Mutating a nanobody against trehalose 6-phosphate phosphatase

The target is trehalose 6-phosphate phosphatase from Cellulomonas: MTEALPDVLGALAADPARRPLLVALDFDGTLAPLQDDPSASRILPAGVEVLARLAQTSGVALALVSGRAMHDLHVLAQVPEGTFLIGSHGAERARVTTFGLDRDVVQLTDEQADRLASLGAEAARIARGRDGVWVETKPTAVVVHTRLAEAVDAEPAEQEAIALGERLGSGVLHGKDVVEISVLRASKGEALTALRDELGAPVVLYAGDDVTDEHAFDALRADDVTVKVGAGTTAARFRVDDPDELVATLAALAEAL

The starting binder is a nanobody, numbered sequentially along its chain rather than by an antibody scheme: EVQLVESGGGLVQAGESLRLSCAASGSISNFYELGWYRQPPGKQREGVAAIMGSGRIMYAESVKGRFAISKANAKNTVYLQMNSLRPEDTAVYYCKVSLLNSGYWGQGTQVTVSS

Computed backbone of the complex, before any changes:
């Protein structure tokens, strides 16, 4: 018998021995519909209401886990006080407070800082002359974006960025229309595991929509609640069709808690 | 559950100092935020100062340089040293302790600063 997601969440809500519950969610494509303009991404209005309710619920810890740099994640998501933010695919962590972000300190070694500078310079060369290809600099990574470029420019830029990352990076992520090259080893799964251990959370609920979320699903425990948003092959235990369905599911959880 | 009791409030003249204390009924060694908030007459509650779980201390711009937050783990107590007080610092001051995603508030202590 296959358990349905609402039944599993109902059972979690009814069992006070399974606290704290870590509710961890990706942002883009999970809480926020995908956008052509990344700066236009926003959590669905119903999602904002659900997160506010979860953030005020005793025994629930709320986290966002994203590839976005911390500043962008914080500004765009506008999540409640007490929410943990994990940005840059796990390399950055903060907690939202009344006074702003309480950020973990990220320090690069001299070698890592030199590599980041070299990556930035070489990525700029990859983007030169290729309309729609642009470079984002993060504290620990360089990102080559190709969404706005035509295939004739996008495909070579992506291949050159992957090759650059294999030569100089510590991690290369090739997503849809994007190549991110990090000088740190970090993953969403490692960041989630660290947070759950700190909180003593017996169960993690994690939802996500892309390849970096699949790595997180693999890193979590068999009895955690893993949810794929959207189509495609997944290691997650459960699936919802889109962000609207995810938010409706979380709303039911919040009411049952 | 943690109970919080503020003390040290009172009536003072502008330019004087006060020291607020917040005694917690349980350990405050493992925290996400230890903070002081205030509610001025007719206004919403606002943050004043906090010690974060990271060890970082944050202040509202209006009190920076004049107020100092500290703690004594052995006494489970959070302090707010308020120097160079101004009439606009008049408010009920509340202690807040955030532990594992649970927030606890004290009942507040009145601070009144006369011209």
């Amino acid at each position: 018998m296959t358990e349905a997601l609402p039944d599993v969440l109902g059972a979690l809500a009814a069992d006070p021995a399974r606290r704290p519950l870590l509710v961890a969610l990706d942002f883009d494509g999970t809480l926020a519909p995908l956008q052509d303009d990344p700066s236009a991404s926003r959590i669905l209005p119903a999602g904002v209401e659900v997160l506010a309710r979860l953030a005020q619920t005793s025994g629930v810890a709320l986290a966002l886990v994203s590839g976005r740099a911390m500043h962008d994640l914080h500004v765009l998501a506008q999540v409640p006080e007490g929410t943990f933010l994990i940005g840059s695919h796990g390399a950055e962590r903060a907690r939202v407070t009344t006074f702003g972000l309480d950020r973990d300190v990220v320090q690069l070694t001299d070698e890592q800082a030199d590599r980041l500078a070299s990556l930035g310079a070489e990525a700029a060369r990859i983007a030169r002359g290729r309309d729609g290809v642009w470079v984002e600099t993060k504290p620990t990574a360089v990102v080559v974006h190709t969404r706005l470029a035509e295939a004739v420019d996008a495909e070579p830029a992506e291949q050159e960025a992957i090759a650059l990352g294999e030569r100089l990076g510590s991690g290369v992520l090739h997503g849809k229309d994007v190549v991110e090259i990090s000088v740190l080893r970090a993953s969403k799964g490692e960041a989630l595991t660290a947070l759950r251990d700190e909180l003593g959370a017996p169960v993690v609920l994690y939802a996500g929509d892309d390849v970096t979320d699949e790595h997180a699903f693999d890193a979590l425990r068999a009895d955690d609640v893993t949810v794929k948003v959207g189509a495609g092959t997944t290691a997650a235990r459960f699936r919802v069709d889109d962000p609207d369905e995810l938010v409706a599911t979380l709303a039911a959880l919040a009411e049952a808690l | 559950e943690v109970q919080l009791v503020e003390s040290g409030g009172g009536l003072v003249q502008a330019g004087e100092s006060l020291r607020l204390s917040c005694a917690a009924s349980g350990s405050i060694s493992n925290f996400y935020e230890l903070g002081w908030y205030r509610q001025p007459p007719g206004k919403q509650r606002e943050g004043v100062a906090a010690i974060m779980g990271s060890g970082r201390i944050m202040y509202a711009e209006s009190v920076k340089g004049r107020f100092a937050i500290s703690k004594a783990n052995a006494k489970n107590t959070v302090y707010l040293q308020m120097n160079s007080l101004r009439p606009e610092d008049t408010a009920v001051y509340y202690c807040k302790v955030s532990l594992l995603n649970s927030g606890y508030w004290g009942q507040g202590t009145q601070v009144t600063v006369s011209s």

All structures and binding effects described here are computed, and none come from measurements.

Variant 1. The binder mutation Y32L changes a CDR1 tyrosine that rests against target strand residues F84 and R95. Compared with the starting design, Y32L is predicted to make the binder bind the target better, and the variant becomes the baseline. Leucine keeps the contact with R95 but loses F84, and binder S54 gives up its hydrogen bond to target D102. These losses do not explain a gain. One possibility is that a compact aliphatic side chain fits beside the hydrocarbon stem of R95 more comfortably than a long ring with a polar tip.

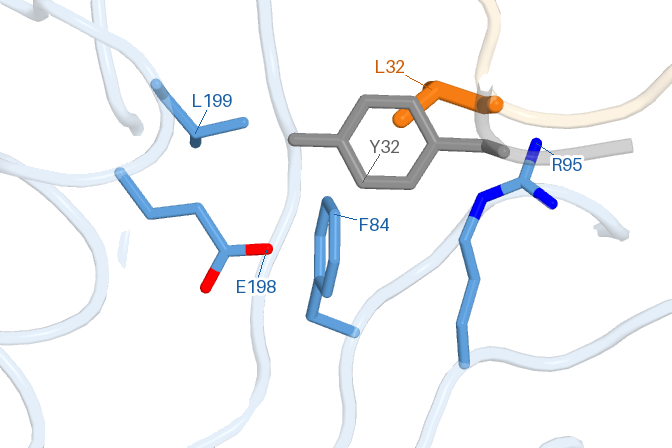
Y32L is shown near target F84, R95, E198 and L199, with the old side chain gray, the new one orange and target residues blue. Only one of the repeated predictions is pictured each time, with dashes for its possible hydrogen bonds; the text follows the consensus of the predictions, so the two can differ.

Variant 2. L32N/R56W changes two binder loops. L32 lies against target R95, while R56, in CDR2, forms a salt bridge with target D102 and a hydrogen bond to the backbone of target R103. In simulations of the complex, this variant is predicted to bind far less favorably than the baseline, which stays in place. The prediction yields no reliable binding orientation, so there are no new contacts to read. Asparagine puts a polar amide at a packing position, and tryptophan removes a positive charge beside an aspartate. Either could be responsible.

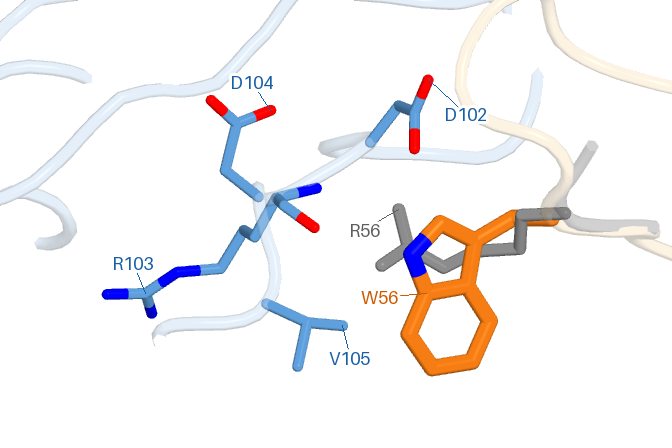
R56W is overlaid on the earlier design's pose, near target D102, R103, D104 and V105.

Variant 3. Next comes E33S/M52Y/L100V/N101W. In the binder, E33 only grazes target R95, T97 and F99, and M52 lies against target T97 and D102. In CDR3, L100 meets target P20, A61 and L199, and N101 touches target V60 and hydrogen bonds to its backbone. Predicted affinity is greatly reduced, and the mutations are dropped. The binder finds no convincing placement. Valine has less reach than leucine, while tyrosine and tryptophan bring rigid rings to sites that held slimmer side chains, but the blame cannot be divided among four simultaneous changes.

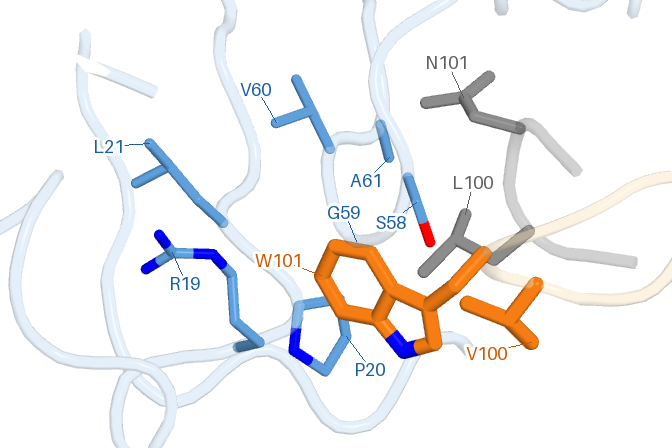
N101W and L100V are overlaid on the earlier design's pose, near target P20, G59, V60 and A61.

Variant 4. M58I/Y59M alters neighbors in CDR2. Binder M58 leans on target F99, a loop phenylalanine that binder Y59 only brushes. Set against the baseline, the variant's computed affinity comes out far behind, so neither mutation is kept. The complex is too uncertain to inspect. Methionine is unbranched and can bend around an aromatic ring, whereas isoleucine carries its bulk close to the backbone. That makes M58I a reasonable suspect, though Y59M could also disturb the binder's own packing.

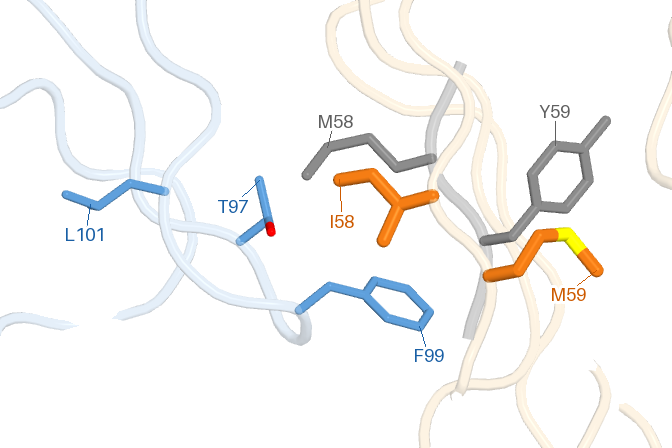
M58I and Y59M are shown with target T97, F99 and L101.

Variant 5. In A50R/S54Q/N101F, the starting points are binder A50, which sits against target F99; S54, at the edge of contact with target D102; and N101, hydrogen bonded to the backbone of target V60. The combination is predicted to make the binder bind much worse, and the baseline stands. No dependable pose emerges. Arginine is probably hard to accommodate where a methyl group met an aromatic ring, and the phenylalanine side chain cannot make asparagine's hydrogen bond. Both are inferences, since the mutations arrive together.

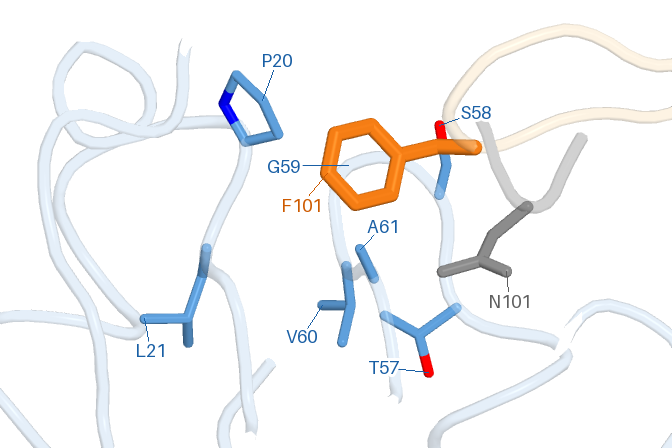
N101F is overlaid on the earlier design's pose, near target P20, T57, S58, G59 and V60.

Variant 6. L99F replaces a CDR3 leucine that has no lasting contact with the target. The modelled variant binds about as favorably as the baseline, and leucine stays. The new phenylalanine does not engage the target either. Extra hydrophobic surface presumably offers little when nothing lies against it.

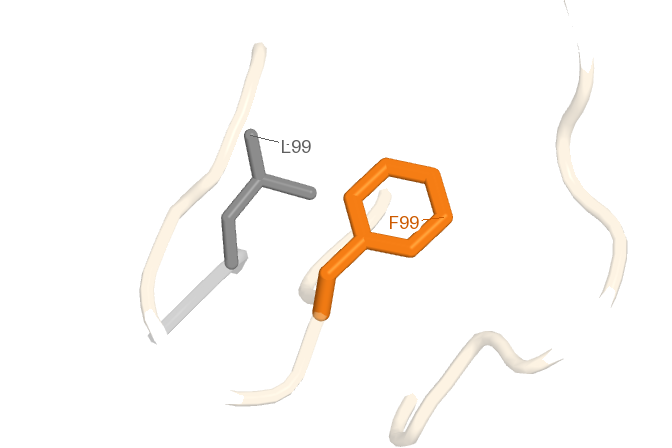
L99F is shown with no target residue close enough to be drawn.

Variant 7. G103N gives a side chain to a CDR3 glycine that makes no consistent target contact. Predicted affinity is improved, and the mutation joins the baseline. The asparagine also stays clear of the target, although binder S54, in another loop, recovers its hydrogen bond to target D102. Any benefit is therefore likely to be indirect. Glycine allows unusual backbone freedom, and replacing it may help CDR3 hold a useful shape.

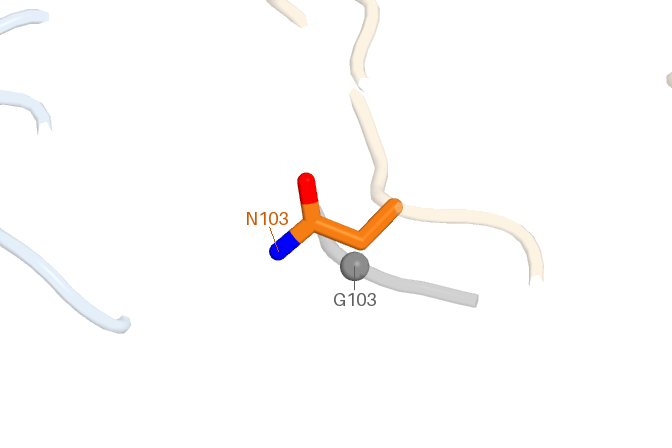
G103N is shown with no target residue near enough to appear.

Variant 8. Y59Q/S102T changes two binder residues at the rim of the interface: Y59 skims target F99, and S102 skims target S58. The modelled affinity comes out ahead of the baseline's, and both mutations are carried forward. Glutamine and threonine make the same faint contacts as their predecessors, so the contacts do not account for the gain. Binder S54 again loses its hydrogen bond to target D102. That bond has now come and gone among improving variants, which makes it a poor guide to the outcome.

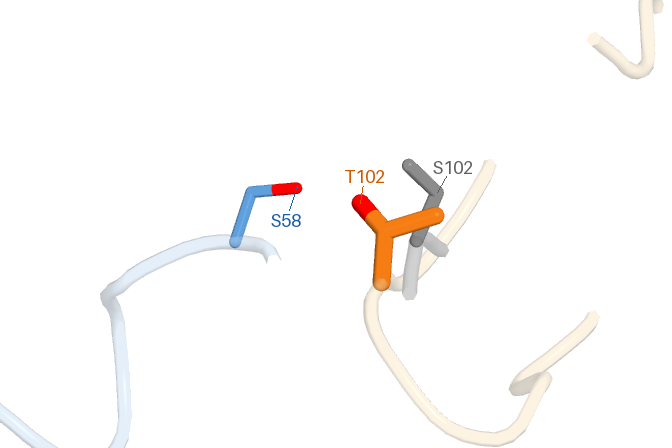
S102T is shown beside target S58.

Variant 9. A50Y places a tyrosine where the binder's small CDR2 alanine meets target F99. It is predicted to make the binder bind far worse, and alanine is retained. The model can no longer place the binder with confidence. Here a single mutation is responsible, and the likely reason is crowding: alanine leaves room for the target's ring, and tyrosine would compete for that room. The same reading fits variant 5, which includes another large residue at this position.

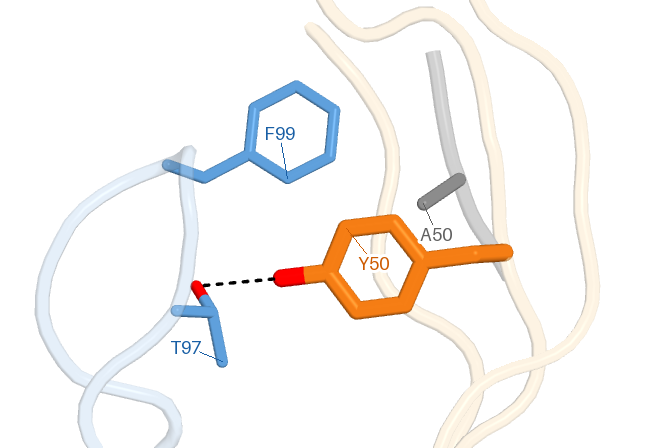
A50Y is shown with target T97 and F99.

Variant 10. L32I/R56G/T102R touches all three CDRs. Binder L32 contacts target R95, R56 pairs with target D102 and the backbone of R103, and T102 lies just within reach of target S58. From simulations, the variant is expected to bind far less favorably than the baseline, and it is set aside. Its orientation on the target is unresolved. Glycine removes both the charge and the reach of R56, which may matter most, but isoleucine's different branching and the bulky new arginine at 102 cannot be excluded.

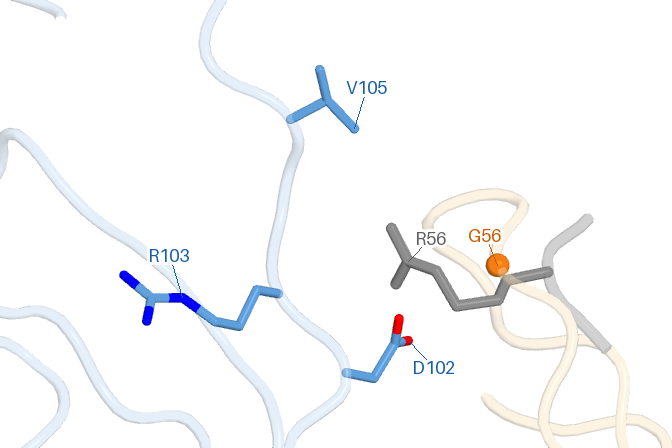
R56G is shown near target D102, R103 and V105.

Variant 11. S29P/F31Y/L32Y/L99F remodels CDR1 and revisits CDR3. Of these four binder residues, only L32 steadily touches the target, at R95. Predicted affinity is improved, and all four mutations enter the baseline. The restored Y32 contacts target F84 as well as R95, and binder M58 gains a contact with target D102. Binder P29, Y31 and F99 remain off the target. Proline may stiffen CDR1 helpfully, but no one mutation can take the credit, particularly as leucine beat tyrosine in variant 1 and L99F alone made little difference.

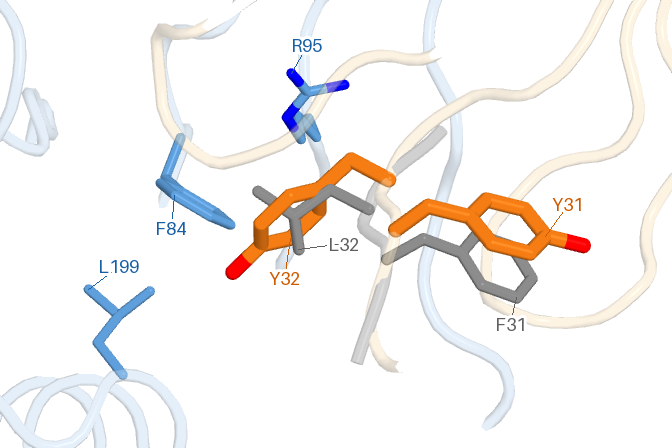
L32Y and F31Y are shown with target F84, R95 and L199.

Variant 12. M52A/M58V/L100G shortens three hydrophobic binder side chains. M52 contacts target T97, F99 and D102; M58 contacts target F99, G100 and D102; and L100 contacts target P20, A61 and L199. The computed affinity falls far behind the baseline's, and all three original residues stay. No trustworthy complex is produced. The mutations probably strip packing from two parts of the interface at once. This is also the second steep decline involving a beta-branched residue at 58, although neither variant tests that change alone.

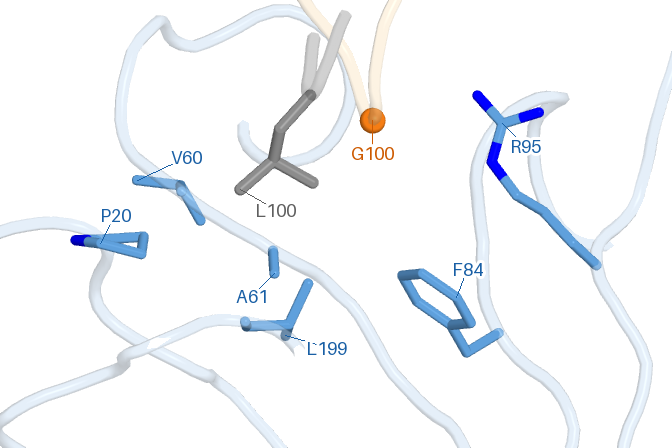
L100G is overlaid on the earlier design's pose, near target P20, V60, A61 and L199.

Variant 13. S54L/R56D/Q59S lies wholly within CDR2. Binder S54 grazes target D102, R56 bonds to target D102 and the backbone of R103, and Q59 grazes target F99. The trio is predicted to make the binder bind much worse, leaving the baseline unchanged. This time the contacts can be read. Binder L54 brushes target D104 and S59 still brushes target F99, while D56 sits close to target D102. A salt bridge has become a meeting of two negative charges, and their repulsion is the likeliest explanation, though R56D is not isolated.

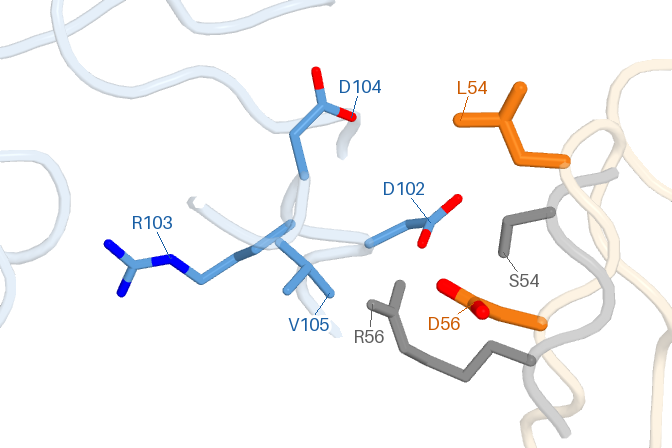
R56D and S54L are shown with target D102, R103, D104 and V105.

Variant 14. N30G/Y32L/Q59Y changes one new position and reverses two earlier mutations. Binder N30 has no stable target contact, Y32 lies against target F84 and R95, and Q59 is at the fringe of target F99. In simulations, the variant is predicted to bind more favorably than the baseline, and so replaces it. L32 now reaches target L199 as well as F84 and R95, while G30 stays off the target and Y59 remains peripheral. In CDR2, S54 regains its hydrogen bond to target D102, and R56 settles against that same residue. In CDR3, binder F99 picks up target P20, while L100 lets go of target L199 and N101 loses its bond to the backbone of target V60. The spread of changes suggests that the binder has reseated itself, perhaps helped by glycine's flexibility in CDR1.

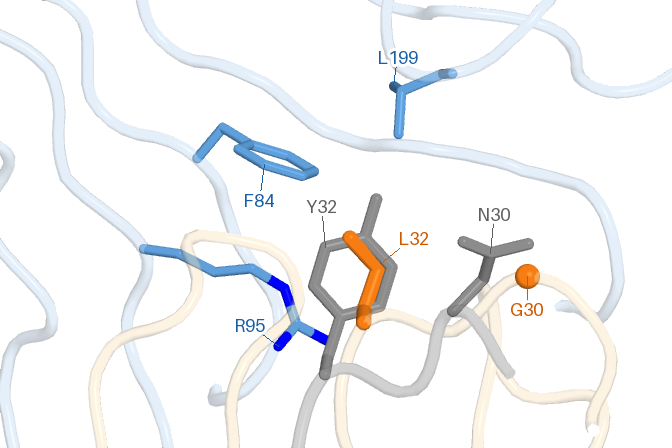
Y32L and N30G are shown with target F84, R95 and L199.

Variant 15. L32Y, now on its own, replaces the binder leucine that meets target F84, R95 and L199. Predicted affinity is reduced, so leucine stays. Tyrosine holds on to F84 and R95 but misses L199. Binder R56 and M58 lose their packing against target D102, and binder F99 leaves target P20. Hydrogen bonds from binder Y37 to target T98 and from N101 to the backbone of target V60 return, evidently without compensating. Both single-mutation comparisons at 32 thus favor leucine, probably for its fit, which suggests that the gain in variant 11 came from the accompanying mutations.

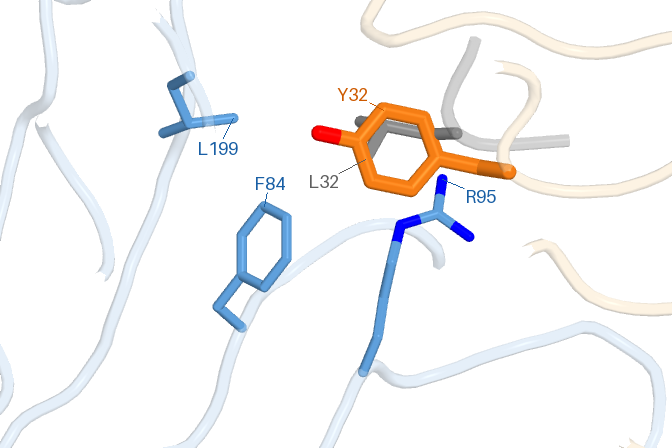
L32Y is shown with target F84, R95 and L199.

Variant 16. R56K exchanges one positive side chain for another. The binder's arginine lies along target D102, forms a salt bridge with it and hydrogen bonds to the backbone of target R103. The modelled affinity comes out about even with the baseline's, and arginine is kept. Lysine makes only glancing contact with target L101, D102 and R103, and binder L100 loses its contact with target G59. Arginine's particular bonds therefore seem dispensable. A positive charge near D102 may be enough, consistent with the large declines in variants carrying tryptophan, glycine or aspartate here.

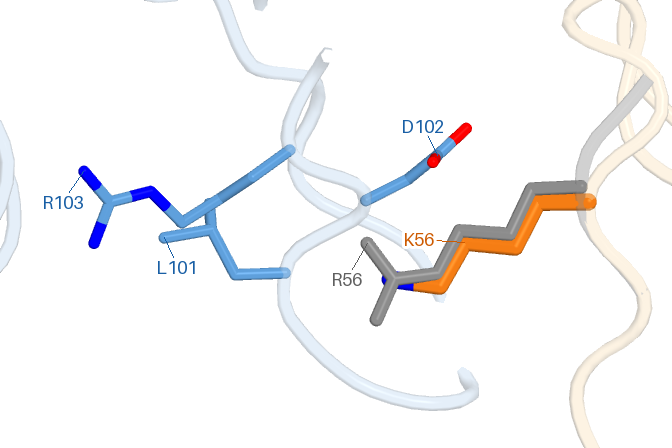
R56K is shown with target L101, D102 and R103.

Variant 17. E33P replaces a CDR1 glutamate that only just reaches target F99. It is predicted to make the binder bind far worse, and the baseline is unchanged. No credible pose is found. Losing so faint a contact hardly explains the drop. Proline restricts the backbone and lacks an amide hydrogen, so it may distort the chain next to binder L32, although the loss of glutamate's charge could also contribute.

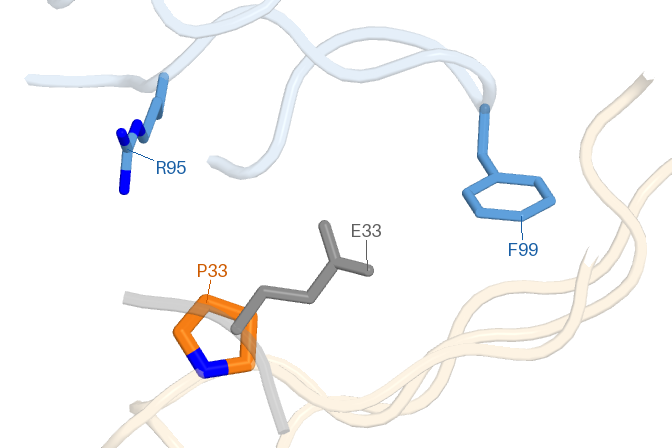
E33P is shown near target R95 and F99.

The best design overall is variant 14, which carries S29P/N30G/F31Y/Y32L/L99F/S102T/G103N. It has a confidently modelled interface and is predicted to bind far better than the starting nanobody.

Its sequence is: EVQLVESGGGLVQAGESLRLSCAASGSIPGYLELGWYRQPPGKQREGVAAIMGSGRIMYAESVKGRFAISKANAKNTVYLQMNSLRPEDTAVYYCKVSFLNTNYWGQGTQVTVSS

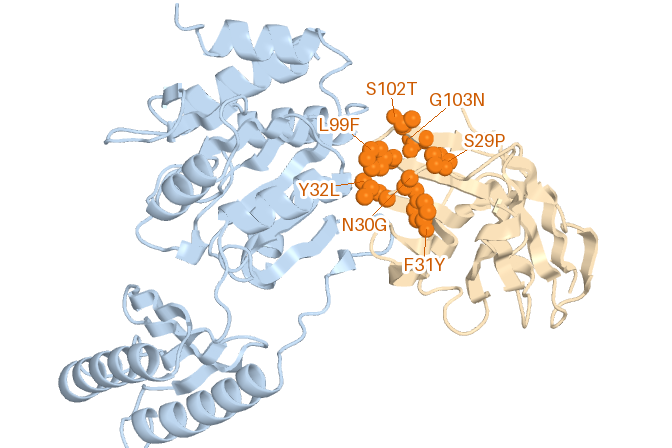
The whole final complex is shown with the target pale blue, the binder pale orange and the side chains that differ from the start as orange spheres.

Against this target, the predictions favor a close fit around the loop from T97 to G100. The binder does best with a small residue at 50, where alanine meets target F99, and the best design flanks it with flexible methionines at 52 and 58. Binder framework residue Y37 rests against target T98. Just beyond the loop, target D102 appears to want a positive neighbor at binder position 56, with arginine and lysine about equally favored.

The predictions also favor hydrophobic side chains facing target F84, R95, L199 and P20. Leucine is preferred to tyrosine at binder position 32. In the best design, binder F99 contacts target P20 and L199, and binder L100 covers target P20, G59, V60 and A61, with a backbone hydrogen bond to G59. Small polar residues line the adjoining edge: binder N101 hydrogen bonds to the backbone of target A55 and T57, and binder T102 to target S58. Loop residues off the interface can matter too, as G103N shows.

The clearest things to avoid in the binder are a bulky residue at 50 and proline at 33. With evidence only from combined mutations, the predictions also disfavor losing or reversing the positive charge at 56, shortening the side chains at 52, 58 and 100, beta-branching at 58, and large aromatic residues at 52 or 101.